Stepwise replacements in an antibody Fv against acyl carrier protein

The target was a bacterial acyl carrier protein: MDETQVLAKFRDVFADVMDIDDPEIGMESTAKDFEEWDSLSNIRLVVAVERAFGTRFSNADIEGFSCVGDLVRALVARAG

The starting Fv, numbered sequentially along each chain, was: VH: EVQLLESGGGLVQPGGSLRLSCAASGFTISKYSMSWVRQAPGKGLEWVSAISAKGGSTYYADSVKGRFTISRDNSKNTLYLQMNSLRAEDTAVYYCAKANYYFSYWGQGTLVTVSS VL: DIQMTQSPSSLSASVGDRVTITCRASQSISSALNWYQQKPGKAPKLLIYAANLLQSGVPSRFSGSGSGTDFTLTISSLQPEDFATYYCQQSYNTGLYTFGQGTKVEIK

A model of the two together, with the target as the first chain:
Amino acid sequence: MDETQVLAKFRDVFADVMDIDDPEIGMESTAKDFEEWDSLSNIRLVVAVERAFGTRFSNADIEGFSCVGDLVRALVARAG
Amino acid sequence: EVQLLESGGGLVQPGGSLRLSCAASGFTISKYSMSWVRQAPGKGLEWVSAISAKGGSTYYADSVKGRFTISRDNSKNTLYLQMNSLRAEDTAVYYCAKANYYFSYWGQGTLVTVSS
Amino acid sequence: DIQMTQSPSSLSASVGDRVTITCRASQSISSALNWYQQKPGKAPKLLIYAANLLQSGVPSRFSGSGSGTDFTLTISSLQPEDFATYYCQQSYNTGLYTFGQGTKVEIK
Repeated sequence: MDETQVLAKFRDVFADVMDIDDPEIGMESTAKDFEEWDSLSNIRLVVAVERAFGTRFSNADIEGFSCVGDLVRALVARAG
Repeated sequence: EVQLLESGGGLVQPGGSLRLSCAASGFTISKYSMSWVRQAPGKGLEWVSAISAKGGSTYYADSVKGRFTISRDNSKNTLYLQMNSLRAEDTAVYYCAKANYYFSYWGQGTLVTVSS
Repeated sequence: DIQMTQSPSSLSASVGDRVTITCRASQSISSALNWYQQKPGKAPKLLIYAANLLQSGVPSRFSGSGSGTDFTLTISSLQPEDFATYYCQQSYNTGLYTFGQGTKVEIK
């Protein structure tokens, strides 16, 4: 999967978790861009992303993500 | 349930003006990019204009730039297209559509006919 | 502007046929390509997004492929309800979308 496809799949997961349709999410998006994205929903989001992509993130991985692009690049690297 | 309902179409002479409205329900239009897409009789789809979710950045196809103005009223959850200096080639069904990355919801369309 | 060119402009096919429609972008759009179905008198319906991701409720006989500039929509076994016009659309430049000119699929 390339970055465009990973980002599209991530948007689907995000939409389902946050109960939003077709959210405006780009590589530079952060939690500040969405009122629905808080510390509780972030936990749900990470779990849902792990399930959707068949992967696991460490606490260090999660703490290192400063934007959606960091997460997408990590997913692209793991899909290899 | 997401619904988009266009209105304001009709018959107008060349050089005239019309304002199209699109009433949205089931979602908050300010959270999404909204577009107008038109289809001339027997022809394909042509994207016309878009307004972004944040800040209201506006975009126009070259064929309408300078003549059409897209806007929205968030308090009424309504999208608008102000069409000035209309030409015969603007004759089409005009669809309102919700999209950031694909057009998932479309209205039924409103017909604009530009004819003498 | 990113120009989208579909081929063919029309085709005739029978129920059960495998149908292939192509779309070419004037520049690389990565995988930011969507496919729509439109029946007469109706608004378009999204089938495929991000080149090959199937929209919810769309039958699995529809599939998409490609990246960069060349894209394909395939219907593996054409059904009576699939006679329609199909459009590709790029979303690489959000806010400056463009559609292909359409491909009409007719009964042979």

All structures and outcomes described here came from computational prediction, and none was measured in an experiment.

1. Replacing VL serine 31 with glutamine, in CDR-L1, was predicted to be harmful. Ser31 had hydrogen-bonded to target Asp2 and rested against the helix residues Thr4 and Gln5. The variant could not be placed reliably on the target, so there were no new contacts to compare. The longer side chain may not have fitted, and the starting design remained the baseline.

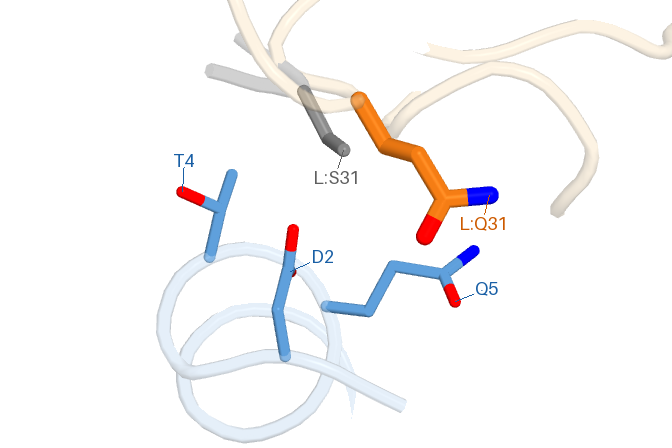
VL serine 31 to glutamine beside target Asp2, Thr4 and Gln5, with the old side chain gray, the new one orange and the target residues blue. Dashes in these pictures mark polar contacts in a single prediction; the description keeps to bonds found in a majority of the models.

2. VH tyrosine 102 to lysine, in CDR-H3, made binding more likely, by the model. Tyrosine had only leaned on target Asp22, whereas lysine formed a salt bridge with it, a natural pairing for this acidic loop. Target Glu24 also gained hydrogen bonds from VH Ser33 and contact with VH Ala53. VH Tyr32 lost its packing against target Asp21 and Asp22, and VH Asn100 its backbone bond to Asp22. This variant became the baseline.

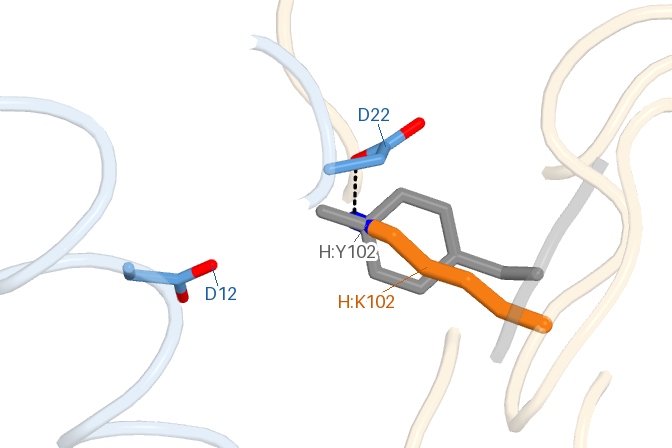
VH tyrosine 102 to lysine, with target Asp12 and Asp22.

3. VH asparagine 100 to lysine, in the same loop, was predicted to be beneficial and was carried forward. Asparagine had both hydrogen-bonded to and packed against target Glu24, and lysine kept only the packing. VH Ala53 also lost contact with Glu24, and VH Lys98 lost a bond to the backbone of target Asp21. These contacts did not explain the gain, though extra positive charge near an acidic surface may have helped.

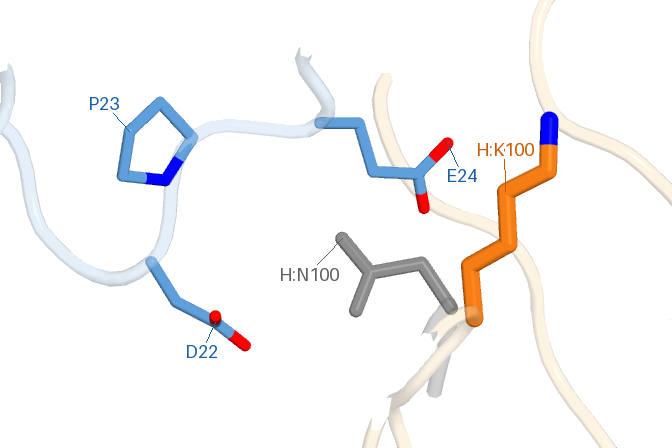
VH asparagine 100 to lysine beside target Asp22, Pro23 and Glu24.

4. The next replacement, VL leucine 53 to aspartate in CDR-L2, was predicted to be strongly deleterious and was dropped. Leucine had covered Ala8 on the target helix, and the variant had no dependable binding orientation. A carboxylate would be a poor partner for that methyl group and might also have been repelled by nearby target Asp12.

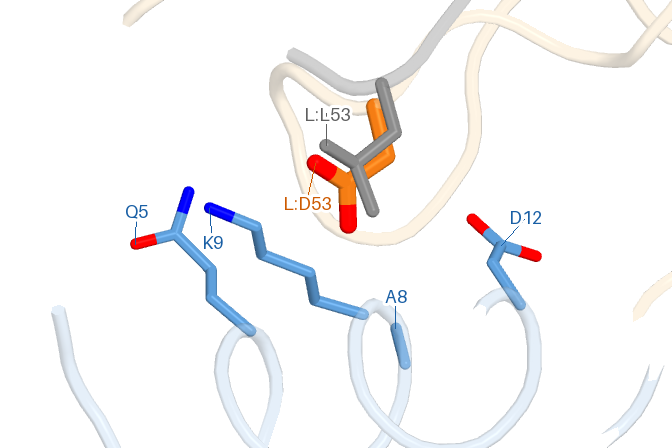
VL leucine 53 to aspartate, overlaid on the earlier design's pose, with target Gln5, Ala8, Lys9 and Asp12.

5. With VH lysine 100 changed to tyrosine, the model rated the Fv less likely to bind. Tyrosine still lay against target Glu24 and added a backbone hydrogen bond to Asp22. Elsewhere, VH Lys31 paired with target Glu36, and VH Tyr32 met target Ile20 and Asp21. However, VH Ser33 lost its bonds to Glu24, and VH Ser104 its bond to Asp22. Those losses, or the missing positive charge, probably outweighed the gains, and Lys100 stayed.

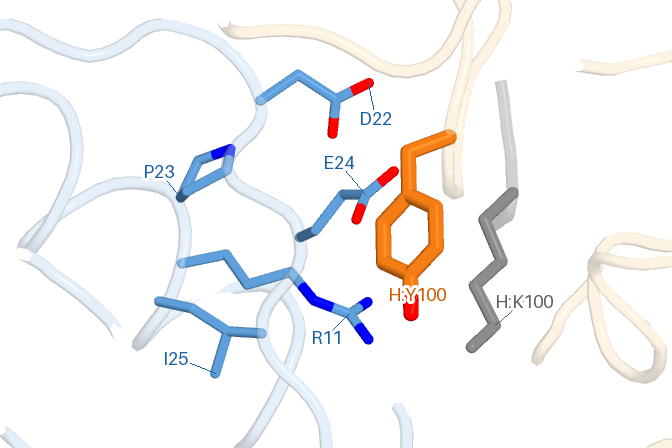
VH lysine 100 to tyrosine among target Arg11, Asp22, Glu24 and Ile25.

6. VH serine 104 to lysine, also in CDR-H3, was predicted to be helpful. A hydrogen bond to target Asp22 gave way to a salt bridge with neighboring Asp21. Lysine's reach and charge apparently suited the acidic loop better than a short hydroxyl did, and this design became the baseline.

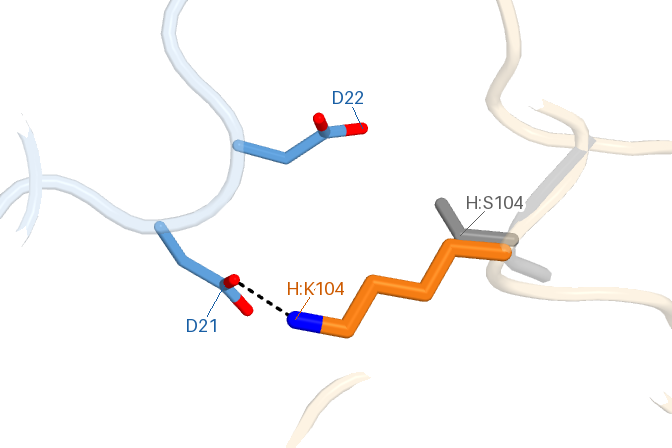
VH serine 104 to lysine, with target Asp21 and Asp22.

7. This step combined VH alanine 99 to glycine with VL leucine 53 to phenylalanine, and the pair was predicted to be beneficial. Ala99 had made no consistent contact, while glycine just grazed target Asp22 and Glu24. Leu53 had covered only target Ala8, but the broader ring spread across Gln5, Ala8 and Lys9. The salt bridge from VH Lys102 to Asp22 also reappeared. Wider helix coverage and a more flexible CDR-H3 were both plausible causes, and neither replacement was tested alone. Both entered the baseline.

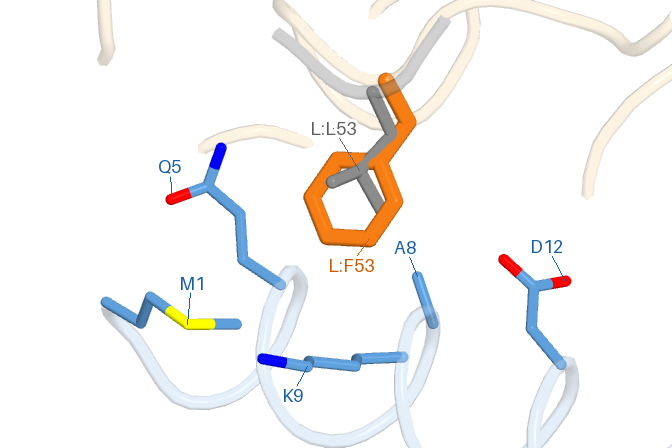
VL leucine 53 to phenylalanine near target Gln5, Ala8 and Lys9.

8. VH serine 57 to threonine, in CDR-H2, came out neutral in the prediction. Neither side chain made lasting contact with the target, which probably explained the indifference. VL Phe53 picked up contact with target Met1 without apparent benefit, and the baseline was unchanged.

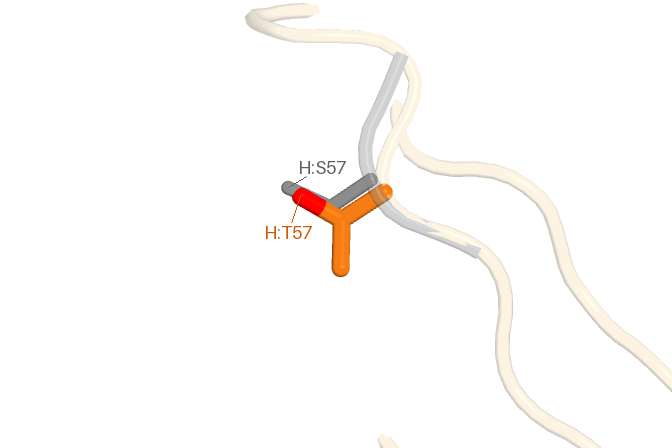
VH serine 57 to threonine, with no target residue close enough to draw.

9. Changing VL serine 31 to threonine was predicted to be harmless but no improvement, so serine was kept. Threonine preserved the backbone and side-chain hydrogen bonds to target Asp2 and the contact with Gln5, while its other packing shifted from Thr4 to Asp2. Either small hydroxyl residue seemed able to do the job.

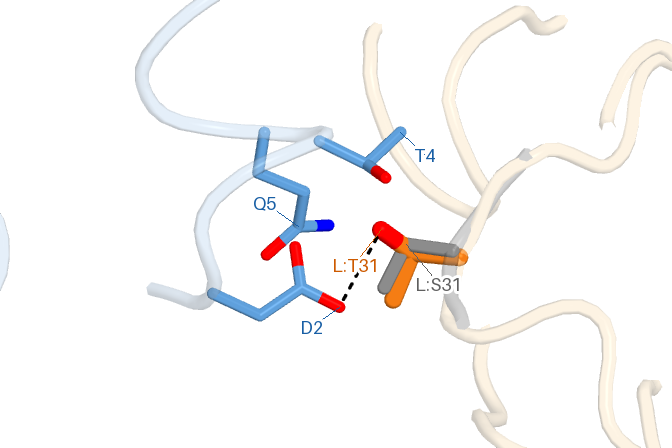
VL serine 31 to threonine beside target Asp2, Thr4 and Gln5.

10. VL serine 31 to leucine left the Fv less likely to bind, by the model, and was discarded. Leucine pressed against target Asp2, Thr4 and Gln5, but the hydrogen bonds to Asp2 disappeared. Taken with the glutamine and threonine results, this suggested that the site needed a side chain that was both short and able to donate a hydrogen bond.

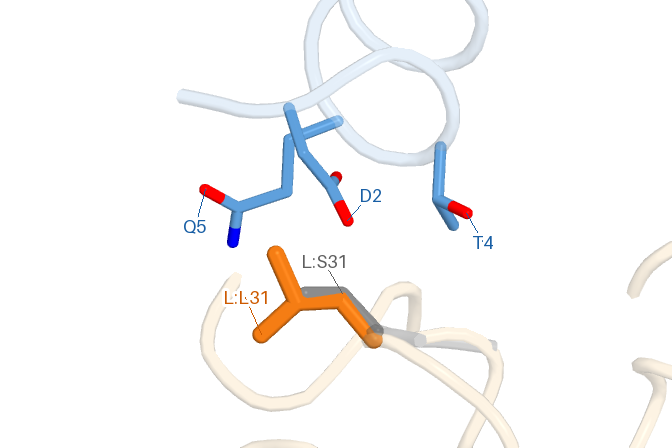
VL serine 31 to leucine, with target Asp2, Thr4 and Gln5.

11. For VH tyrosine 101 to tryptophan, in CDR-H3, the predicted effect was neutral. Tyrosine had packed against target Arg11, Glu24 and Ile25 and hydrogen-bonded to the Ile25 backbone. Tryptophan kept the packing and extended it to Gly26 but gave up the bond. The extra surface may have offset that loss, and the baseline retained tyrosine.

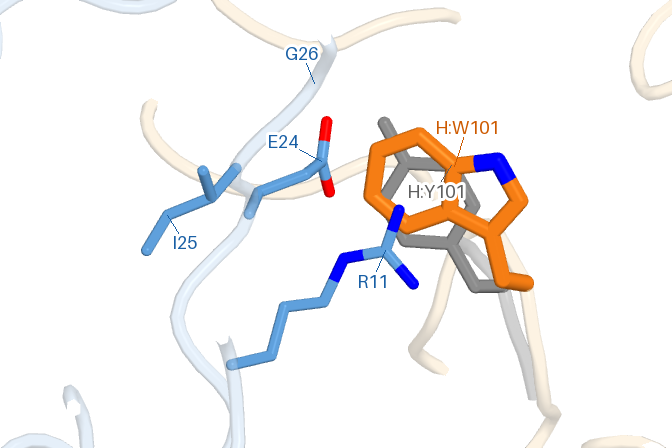
VH tyrosine 101 to tryptophan among target Arg11, Glu24, Ile25 and Gly26.

12. VL tyrosine 49 to alanine, a framework replacement, was predicted to be deleterious. Tyrosine had lain against Asp12 on the target helix and hydrogen-bonded to it, while alanine no longer engaged the target. This framework residue thus appeared to be a working part of the binding surface, and it was kept.

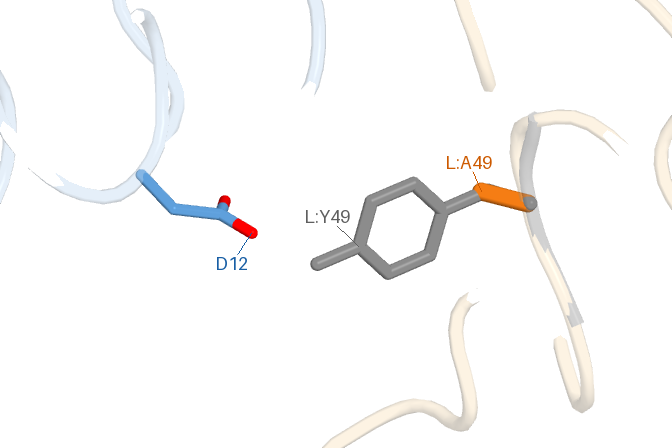
VL tyrosine 49 to alanine opposite target Asp12.

13. VL phenylalanine 53 to tyrosine left the Fv about as likely to bind, by the model. The ring still covered target Gln5 and Ala8, and the residue gained a hydrogen bond to the Gln5 backbone while losing contact with Lys9. This looked like an even trade, and Phe53 remained.

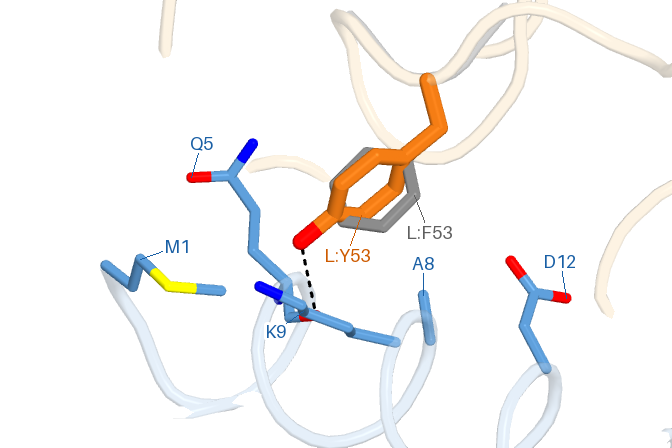
VL phenylalanine 53 to tyrosine near target Gln5, Ala8 and Lys9.

14. Replacing VL alanine 51 with leucine, in CDR-L2, was predicted to be harmless, with no gain. Alanine had only brushed target Gln5, and leucine made fuller contact. More nonpolar surface against this polar residue seemed to offer little, so the baseline stood.

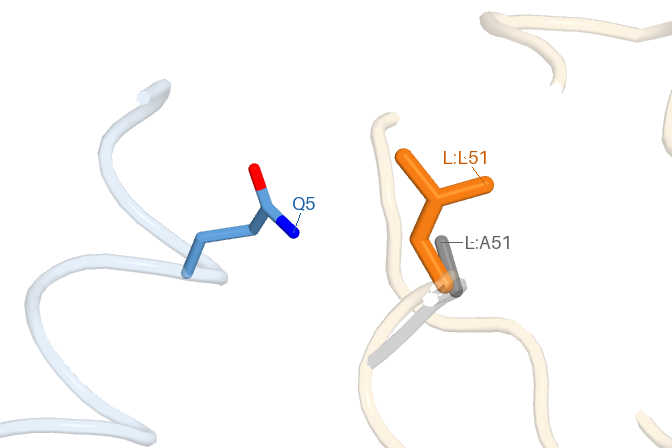
VL alanine 51 to leucine beside target Gln5.

15. VH lysine 102 to arginine was neutral in the model and was not adopted. Arginine kept the salt bridge to target Asp22 and reached Asp12 as well, while VH Lys104 gained packing against Asp22. Since the added bridge brought no clear benefit, a positive charge near Asp22 was probably what counted.

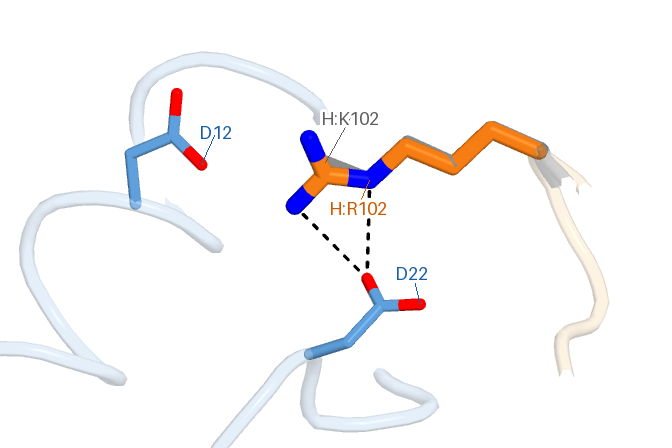
VH lysine 102 to arginine, with target Asp12 and Asp22.

16. VL serine 31 to arginine, together with VL phenylalanine 53 to glutamine, was predicted to be very harmful. The Fv was modelled in a different pose, and both positions lost their partners around the target's first helix. Arg31 only skimmed target Ser39, Leu40 and Ile43, and Gln53 lay against Ser39. Losing either the small hydroxyl or the aromatic ring could have been responsible, and neither replacement was kept.

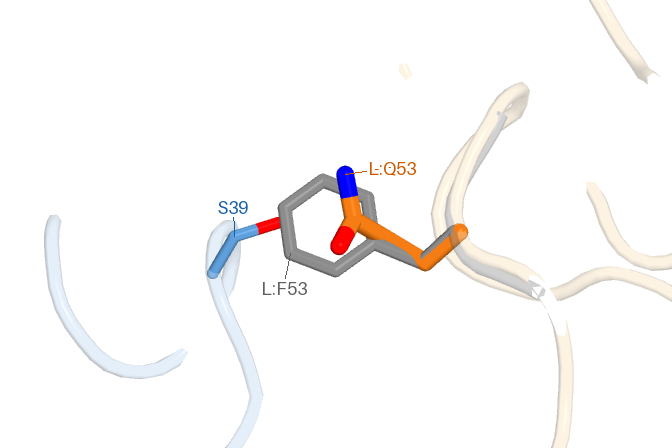
VL phenylalanine 53 to glutamine near target Ser39, with the old binder overlaid on the new pose.

17. The combination of VL serine 31 to threonine and VL alanine 32 to glutamine made the Fv less likely to bind, by the model. Gln32 packed against target Thr4, which alanine had hardly reached. Thr31 kept a hydrogen bond to target Asp2 and contact with Gln5, but the backbone bond to Asp2 was lost, as was the packing of VH Tyr101 against target Ile25. Because threonine alone had been neutral, adding glutamine was the likely cause, perhaps through crowding. The baseline was retained.

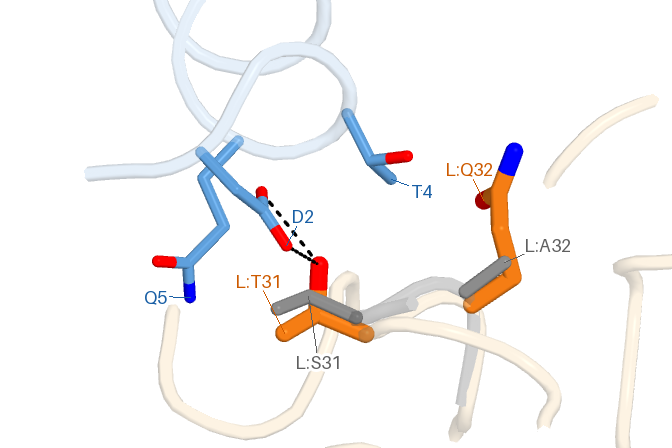
VL serine 31 to threonine and alanine 32 to glutamine, with target Asp2, Thr4 and Gln5.

The best design overall came from step 7 and carried VH Gly99, Lys100, Lys102 and Lys104, plus VL Phe53. Its interface was modelled with confidence, and it was predicted to be far more likely to bind than the starting Fv.

The final sequences were: VH: EVQLLESGGGLVQPGGSLRLSCAASGFTISKYSMSWVRQAPGKGLEWVSAISAKGGSTYYADSVKGRFTISRDNSKNTLYLQMNSLRAEDTAVYYCAKGKYKFKYWGQGTLVTVSS VL: DIQMTQSPSSLSASVGDRVTITCRASQSISSALNWYQQKPGKAPKLLIYAANFLQSGVPSRFSGSGSGTDFTLTISSLQPEDFATYYCQQSYNTGLYTFGQGTKVEIK

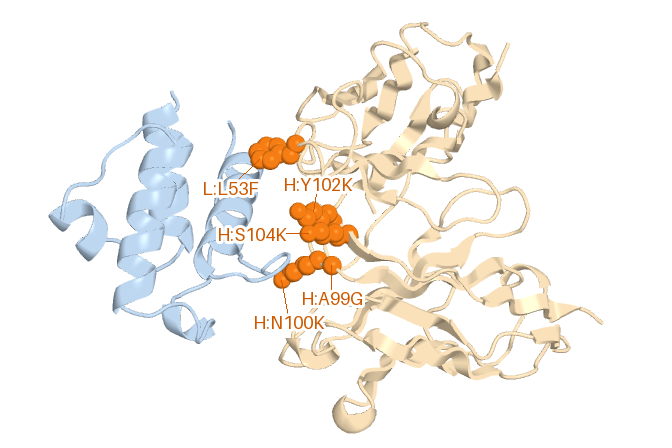
The whole final complex, with the target pale blue, the binder pale orange and the side chains that differ from the start as orange spheres.

Against the target's acidic loop, the predictions favored a positively charged CDR-H3: lysine at VH 104 for Asp21, lysine or arginine at VH 102 for Asp22, and lysine at VH 100 beside Glu24. VH Tyr32, Ser33 and Tyr105 supplied hydrogen bonds to the same loop, and either tyrosine or tryptophan at VH 101 covered target Arg11, Glu24 and Ile25.

At the target's N-terminus and first helix, they favored serine or threonine at VL 31 for Asp2, tyrosine at VL 49 for Asp12, and phenylalanine or tyrosine at VL 53 over Gln5 and Ala8. VL Ala50 and Asn52 added hydrogen bonds to target Gln5. The predictions argued against larger side chains at VL 31 and probably VL 32, an acid at VL 53, tyrosine at VH 100 and trimming VL Tyr49 to alanine.